A tyrosine, with its broad aromatic ring and polar tip, sits among glutamines in a helical stretch of S-adenosylmethionine decarboxylase from Cyanophyceae. This protein is the target, and the binder is a nanobody of 112 residues.

Target sequence: MECDPTRLTSHHFIAVLPVAQSVYQWREADFVNLLRTAVQQAQLTIVGEAAFSFTPTGVSAVALLAESHIALHFWPEHGKVTIDIHICDYSDRNRQKAETLAQQMTEKLSRSPDPNLQQWQQFSTQG

Starting nanobody: EVQLVESGGGLVQAGGSLRLSCVASGITLSLYAMAWYRQPPGNERDWVATIAGSVTYYADSVKGRFTVSRDNAKNTLYLQMNSLEPEDTATYYCWDPENEIWGQGTLVTVSS

Structure prediction before any mutation:
Amino acid sequence: MECDPTRLTSHHFIAVLPVAQSVYQWREADFVNLLRTAVQQAQLTIVGEAAFSFTPTGVSAVALLAESHIALHFWPEHGKVTIDIHICDYSDRNRQKAETLAQQMTEKLSRSPDPNLQQWQQFSTQG
Amino acid sequence: EVQLVESGGGLVQAGGSLRLSCVASGITLSLYAMAWYRQPPGNERDWVATIAGSVTYYADSVKGRFTVSRDNAKNTLYLQMNSLEPEDTATYYCWDPENEIWGQGTLVTVSS
């Protein structure tokens, strides 16, 4: 199969994960540290980050990546984290990295093991 | 069988206090986050408070007036409601987010 380096492929991984008990004690910095660690372990490159604490509750965190982004929101009232991973790919090298990122996020946040990413919706598009 | 049974509701004058209880069976409260919701007459269920371990969260409308707590030995969740207002009138439910199980509810009516 020939690669076309001018074609952009976009990989998307989306989940709603039930959080581990420890996550309820986390603040903005903990979510940012999670993103840094998970992104590094997936061999992706972080170029920026932000977090915000909502009133009355909830935390959003985002990491900008050289390859696009990952964002999450912690919903303590539902006991869940919503996650959106968007990884761009020019040479078919980044799908496995996106899968690894989703696996890392699941292992670190979720109280439900999911090694096959059954709780994730995955799709790819080409432009 | 996992069951959540609320009690302690009733009629109270504005400015008064009530303590609601939610007894769980089939699960251990100390392992999971638990929440209180309320449904005012003719309205949707609104989140009130969550407790997970030693961490608590409150909706803005109840902060400083309501306190969520639990007694692990009795496998019971509590909601202490002080300085009650007519707007607090609702059926109160306990909620287990992990198992997605609601209790039957207990009615609180606050008269002016």
């Amino acid at each position: 199969m020939e690669c076309d380096p001018t074609r952009l492929t976009s990989h998307h991984f989306i989940a709603v994960l039930p959080v581990a008990q420890s996550v309820y004690q986390w603040r903005e910095a903990d979510f940012v540290n999670l993103l840094r660690t998970a992104v590094q372990q997936a061999q992706l490159t972080i170029v920026g980050e932000a977090a915000f604490s909502f009133t009355p509750t909830g935390v959003s965190a985002v990491a900008l990546l050289a390859e696009s982004h990952i964002a999450l929101h912690f919903w303590p009232e539902h006991g869940k984290v919503t996650i959106d991973i968007h990884i761009c790919d020019y040479s078919d090298r980044n799908r496995q990295k996106a899968e690894t990122l989703a696996q890392q996020m699941t292992e670190k946040l979720s109280r439900s093991p999911d090694p096959n990413l059954q709780q994730w919706q995955q799709f790819s598009t080409q432009g | 069988e996992v069951q959540l049974v609320e009690s302690g509701g009733g009629l109270v004058q504005a400015g008064g206090s009530l303590r609601l209880s939610c007894v769980a069976s089939g699960i251990t409260l100390s392992l999971y986050a638990m929440a209180w919701y309320r449904q005012p007459p003719g309205n949707e269920r609104d989140w009130v408070a969550t407790i997970a371990g030693s961490v608590t969260y409150y909706a803005d409308s109840v902060k400083g007036r309501f306190t969520v707590s639990r007694d692990n030995a009795k496998n019971t969740l509590y909601l202490q409601m002080n300085s009650l207002e007519p707007e607090d009138t609702a059926t109160y439910y306990c909620w287990d987010p992990e198992n997605e199980i609601w209790g039957q509810g207990t009615l609180v009516t606050v008269s002016s």

Numbering runs sequentially along each chain, without an antibody scheme. Every structure here, and every verdict on whether a mutation helps, harms or leaves binding alone, is computed rather than measured. Mutations always refer to the binder, and each mutant is built on the best design so far and compared with it. The starting design has no reliably predicted position on the target.

Q: What happens with Y57D in CDR2 and E98V in CDR3?

A: The modelled interface deteriorates. An aromatic ring gives way to an acid, and an acid to a small hydrophobic group. Neither design docks convincingly, so there are no contacts to explain the difference.

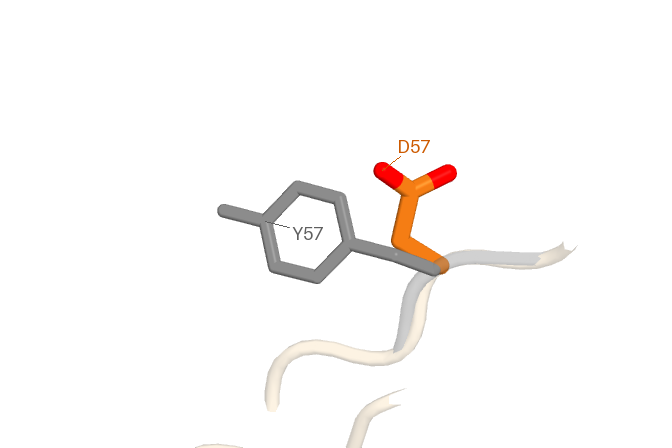
Y57D, with no target residue near enough to draw and the old binder laid onto the new pose; in close-ups the old side chain is gray, the new one orange and target residues blue. Only one of the repeated predictions is pictured each time, with dashes for its possible hydrogen bonds; only those that persist from model to model count as bonds in the text.

Q: What does G53P in CDR2 do?

A: It makes the modelled interface deteriorate. Proline restricts the backbone where glycine leaves it flexible, but the binder's placement is uncertain both before and after, so the cause is unclear.

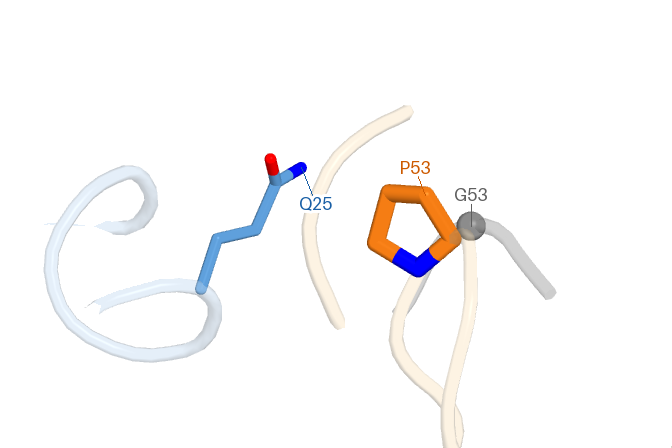
G53P near target Q25, with the old binder laid onto the new pose.

Q: How does L31D in CDR1 fare?

A: Again the modelled interface deteriorates. Exchanging a hydrophobic side chain for a charged one yields no dependable binding arrangement, and the starting design remains the best so far.

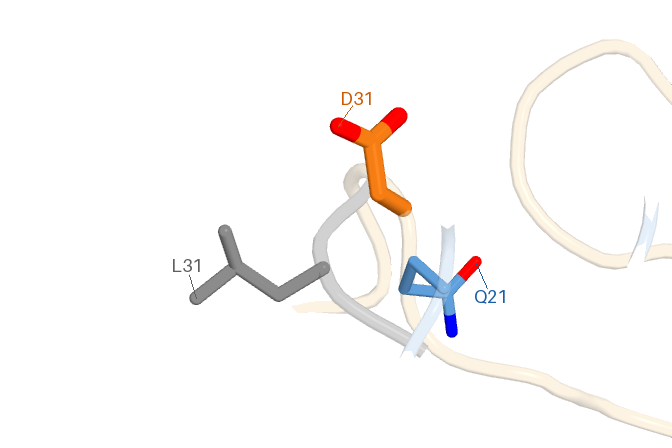
L31D near target Q21.

Q: What about L31D together with E98W in CDR3?

A: The modelled interface improves greatly, and a defined pose emerges. Binder W98 lies against target P18, V19 and S110, while the backbone of binder D31 hydrogen-bonds to target Q21. Since L31D alone was unfavorable, the tryptophan is what separates the two mutants. Its large ring plausibly suits the nonpolar proline and valine better than glutamate does. Both mutations are carried forward.

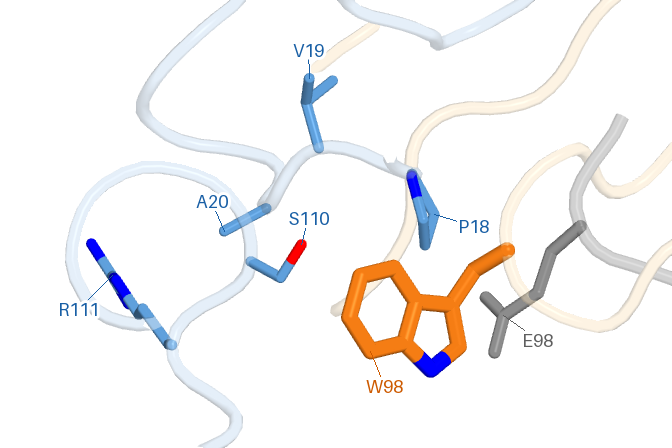
E98W beside target P18, V19, A20, S110 and R111.

Q: What follows from G53P in CDR2 with W98Y in CDR3?

A: A large deterioration of the modelled interface follows. Binder G53 had a backbone hydrogen bond to target Q21, and binder W98 covered target P18, V19 and S110. With a stiffer loop and a smaller ring, the binder can no longer be placed reliably. Either mutation could be responsible.

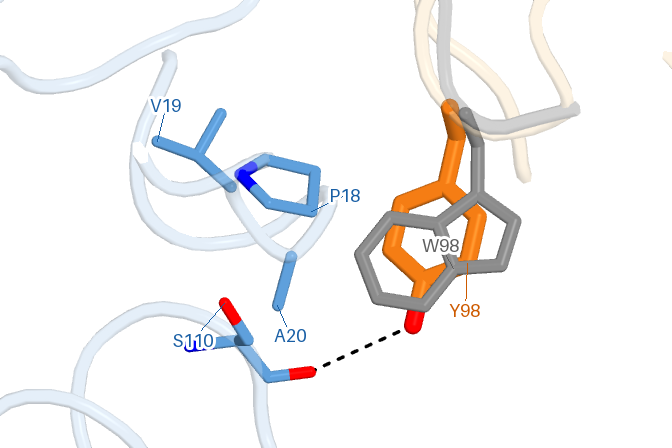
W98Y beside target P18, V19, A20 and S110.

Q: What is the effect of W98D alone?

A: The modelled interface deteriorates sharply, and the defined pose is lost. This single mutation shows that the prediction depends on binder position 98. A short, charged aspartate presumably cannot replace the broad surface that tryptophan lays over target P18 and V19.

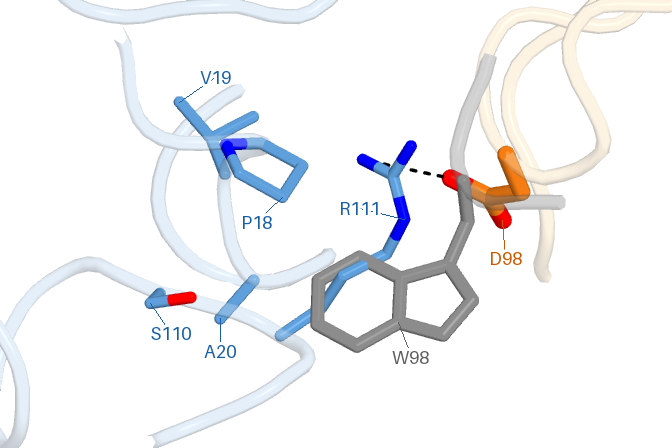
W98D beside target P18, V19, A20, S110 and R111.

Q: How do S30T in CDR1 and W98M in CDR3 compare?

A: The modelled interface deteriorates severely. Binder S30 had bonded to target Q21 through its backbone, and binder W98 had rested on the patch around target P18. The mutant has no trustworthy pose. Methionine is hydrophobic but lacks a flat, rigid face, which may matter here, although the added branch at binder position 30 could also contribute.

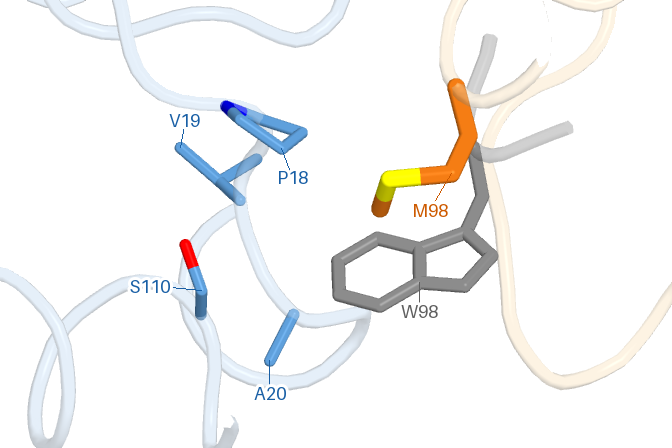
W98M beside target P18, V19, A20 and S110.

Q: What comes of D31N in CDR1 and W95F in CDR3?

A: Here the modelled interface deteriorates greatly, though a pose survives. Binder W95 leaned on target H78, whereas the smaller phenylalanine holds no lasting contact. Binder N31 only grazes target Q21, to which D31 had a backbone hydrogen bond. Binder G53 also loses its bond to that glutamine, while binder A33 gains one. The two mutations cannot be judged separately.

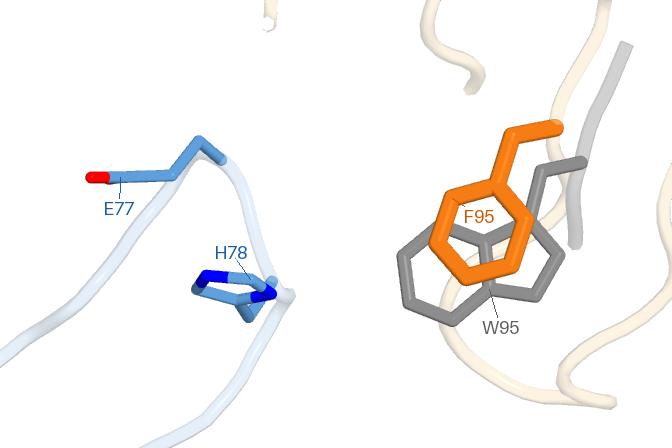
W95F beside target E77 and H78.

Q: And M34L in CDR1 with G53P in CDR2?

A: The modelled interface improves, although neither new side chain steadily touches the target. Target Q21 gives up its hydrogen bonds to the backbones of binder S30 and G53, gains one to the backbone of binder A33, and meets the ring of binder Y32. Binder T50 bonds to the backbone of target P76. Meanwhile, binder V55 loses contact with target Q25, and binder Y57 no longer rests against target Y24.

The benefit seems indirect, perhaps a resettling of the loops. G53P appeared in unfavorable mutants before, so its effect may depend on the surrounding sequence, and M34L is untested alone. Both mutations are carried forward.

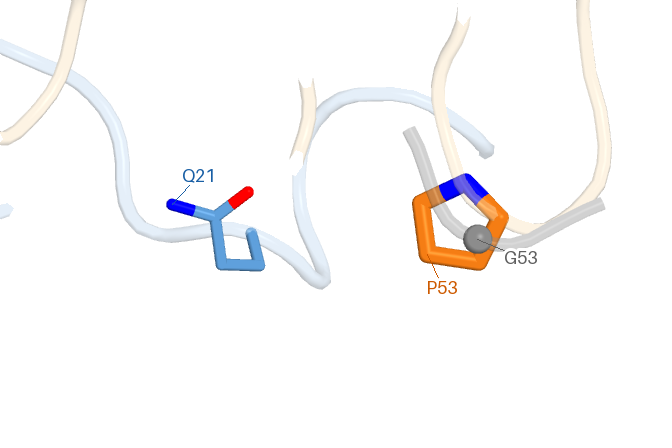
G53P near target Q21.

Q: What does L29I in CDR1 change?

A: The modelled interface is essentially unchanged. Neither isomer keeps a contact with the target, which may explain the tolerance. Binder T50 loses its bond to target P76, and binder W98 its contact with target S110, at no evident cost. The mutation is not kept.

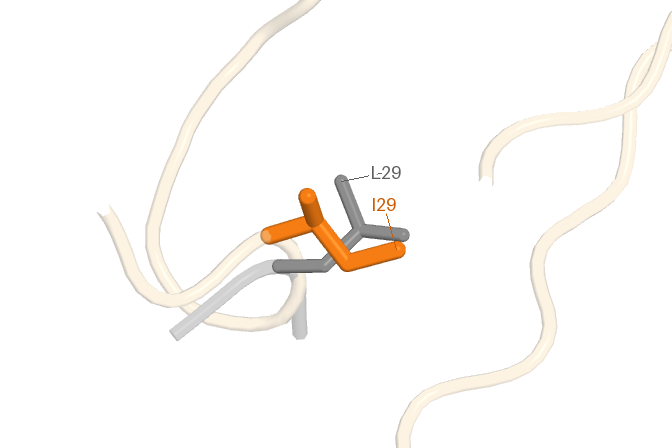
L29I, with no target residue near enough to draw.

Q: What happens with Y32K in CDR1 and P97R in CDR3?

A: The modelled interface deteriorates drastically. Binder Y32 had lain against target Q21, and binder P97 against target G79. Both rings become long, flexible, positively charged side chains, and the pose becomes uncertain. Lost shape or added charge at either position could account for this.

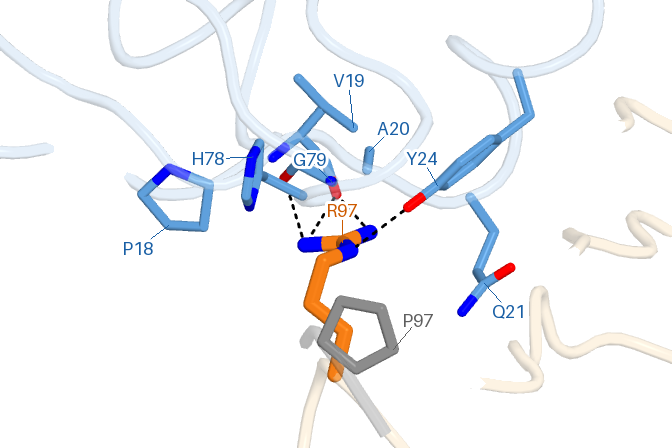
P97R with target P18, V19, A20, Q21, Y24, H78 and G79.

Q: How does the pair A33P in CDR1 and A52V in CDR2 fare?

A: It brings a large deterioration of the modelled interface. Both binder alanines touched target Y24, and A33 also bonded to target Q21 through its backbone. No credible pose remains. Proline removes a backbone hydrogen-bond donor, and both replacements add bulk, so they may leave too little room for the target's tyrosine.

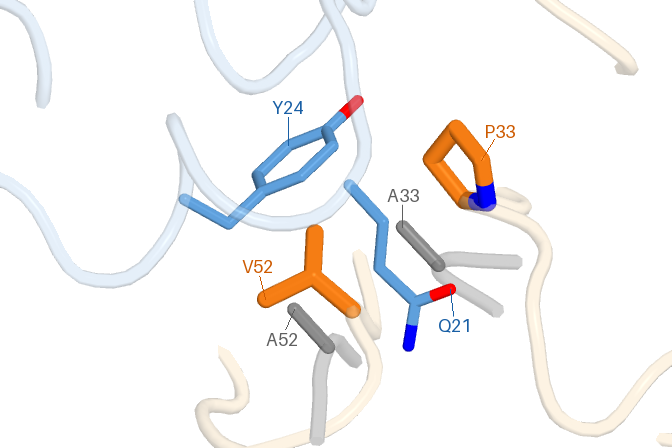
A33P and A52V beside target Q21 and Y24.

Q: What about Y57H in CDR2 with W98Y in CDR3?

A: The modelled interface deteriorates heavily, and docking becomes unreliable. Binder Y57 had hydrogen-bonded to the backbone of target Y24 and rested against target T57 and P76. In the best design so far, binder W98 spans target P18, V19, A20, S110 and R111, with its backbone bonded to R111. Both replacements are aromatic but smaller, suggesting that at least one of these positions needs the original ring's reach.

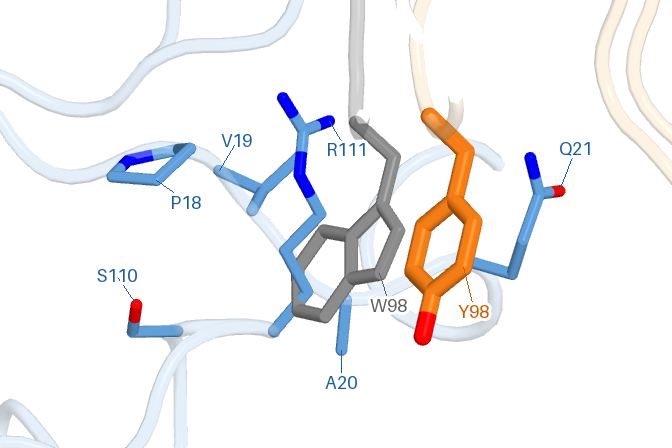
W98Y beside target P18, V19, A20, Q21, S110 and R111.

Q: What results from Y32Q in CDR1 and A52M in CDR2?

A: The result is a far poorer modelled interface, with no settled pose. Binder Y32 had presented its ring to target Q21, and binder A52 its methyl group to target Y24. Glutamine offers less flat surface, and methionine may crowd the target's tyrosine, but the pair does not reveal which matters more.

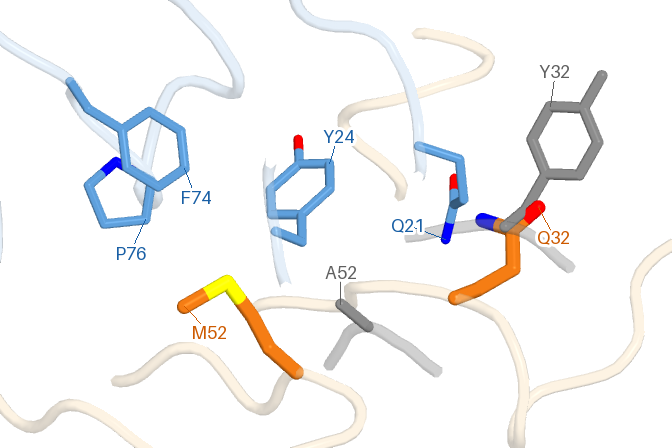
A52M and Y32Q with target Q21, Y24, F74 and P76.

Q: What does S54G in CDR2 do?

A: The modelled interface improves. Binder S54 had hydrogen-bonded to target Q25, which the glycine only brushes. In exchange, Q25 gains a hydrogen bond to the backbone of binder P53 and a contact with binder V55, while binder T50 loses its bond to target P76. Glycine's freedom may let the loop turn so that its neighbors fit against the glutamine. S54G is carried forward.

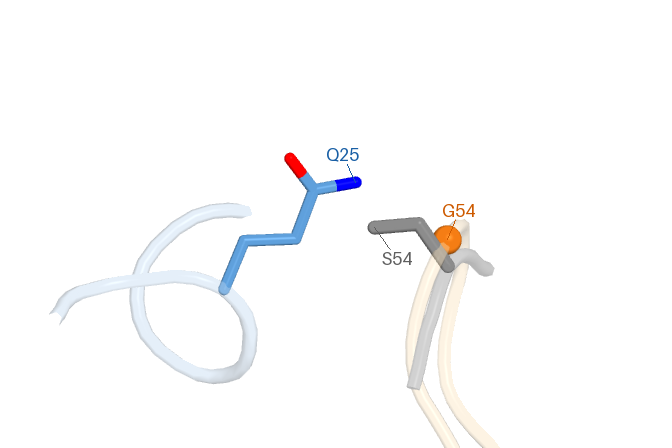
S54G beside target Q25.

Q: How do T28I in CDR1 and A52G in CDR2 perform?

A: With these, the modelled interface deteriorates. Binder position 28 makes no lasting contact in either form, while glycine at 52 loses the alanine's contact with target Y24. Binder P53 now lies against target Q21, Y24 and Q25, and binder V55 parts from Q25. The missing methyl group is the likelier cause, though it is not tested alone.

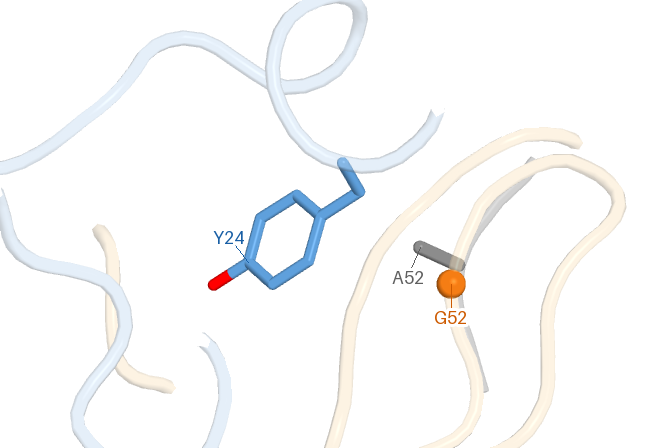
A52G beside target Y24.

Q: What happens when T28I is paired with L29I, both in CDR1?

A: The modelled interface holds about steady, and the pair is not kept. Neither position engages the target consistently, before or after. This tolerance of T28I supports the inference that A52G caused the previous decline.

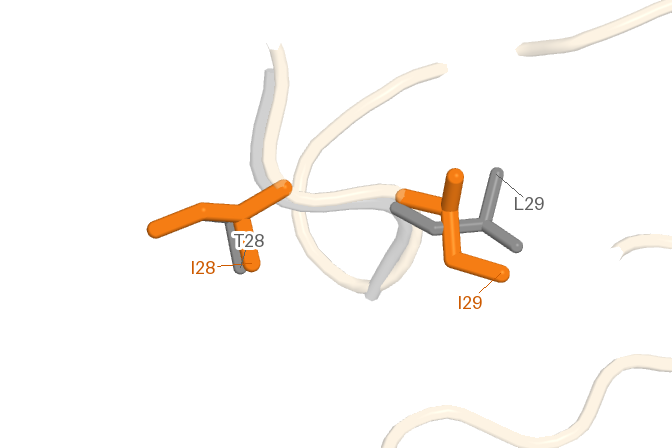
T28I and L29I, with no target residue near enough to draw.

Q: What is the effect of D31F and A33L, both in CDR1?

A: The modelled interface deteriorates steeply, and the binder loses its defined placement. Binder D31 had only skimmed target Q21, but binder A33 had a backbone bond to it and touched target Y24. Leucine, like proline before it, may be too bulky at position 33, although the large phenylalanine could also disturb the loop.

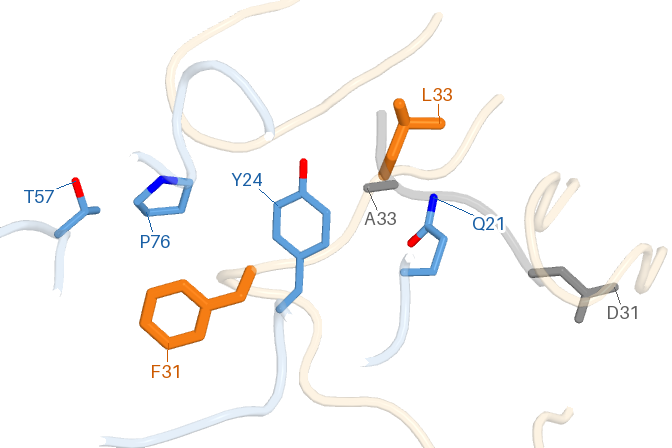
A33L and D31F with target Q21, Y24, T57 and P76.

The best design overall carries L31D, M34L, G53P, S54G and E98W. Its modelled interface is far better than that of the starting design, and is predicted with moderate confidence.

Final nanobody: EVQLVESGGGLVQAGGSLRLSCVASGITLSDYALAWYRQPPGNERDWVATIAPGVTYYADSVKGRFTVSRDNAKNTLYLQMNSLEPEDTATYYCWDPWNEIWGQGTLVTVSS

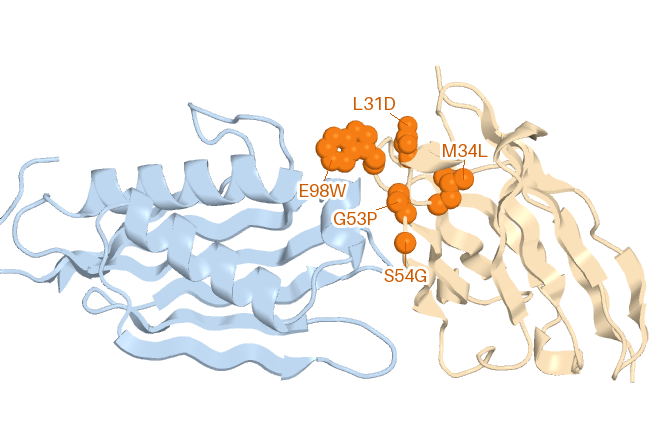
The final complex, with the target pale blue, the binder pale orange and the side chains that differ from the start shown as orange spheres.

The predictions favor a large, flat side chain over target P18, V19 and S110. Tryptophan at binder position 98 is the best-supported choice: aspartate alone abolishes the pose, and every mutant with tyrosine or methionine there loses it too.

Around target Q21, Y24 and Q25, they favor a close fit with backbone hydrogen bonds. Binder A33 and A52 offer small methyl groups to Y24, alongside binder T50 and V55. Binder Y32 lies against Q21, and glycine at 54 suits the turn beside Q25. Binder Y57 reaches the backbone of target Y24 and covers target T57 and P76, while binder W95 meets target H78. Apart from position 54, these preferences rest on contacts and paired mutations.

Other contacts are modelled but untested by mutation. Binder E100 forms a salt bridge with target K80. In the framework, binder Y37 bonds to the backbone of target E77, binder W47 lies against target T57 and E77, and binder D60 touches target P56.

The predictions argue against enlarging the two alanines, trimming A52 to glycine, or replacing the contacting rings with smaller or charged groups. Isoleucine at binder positions 28 and 29 appears to be tolerated but brings no predicted gain.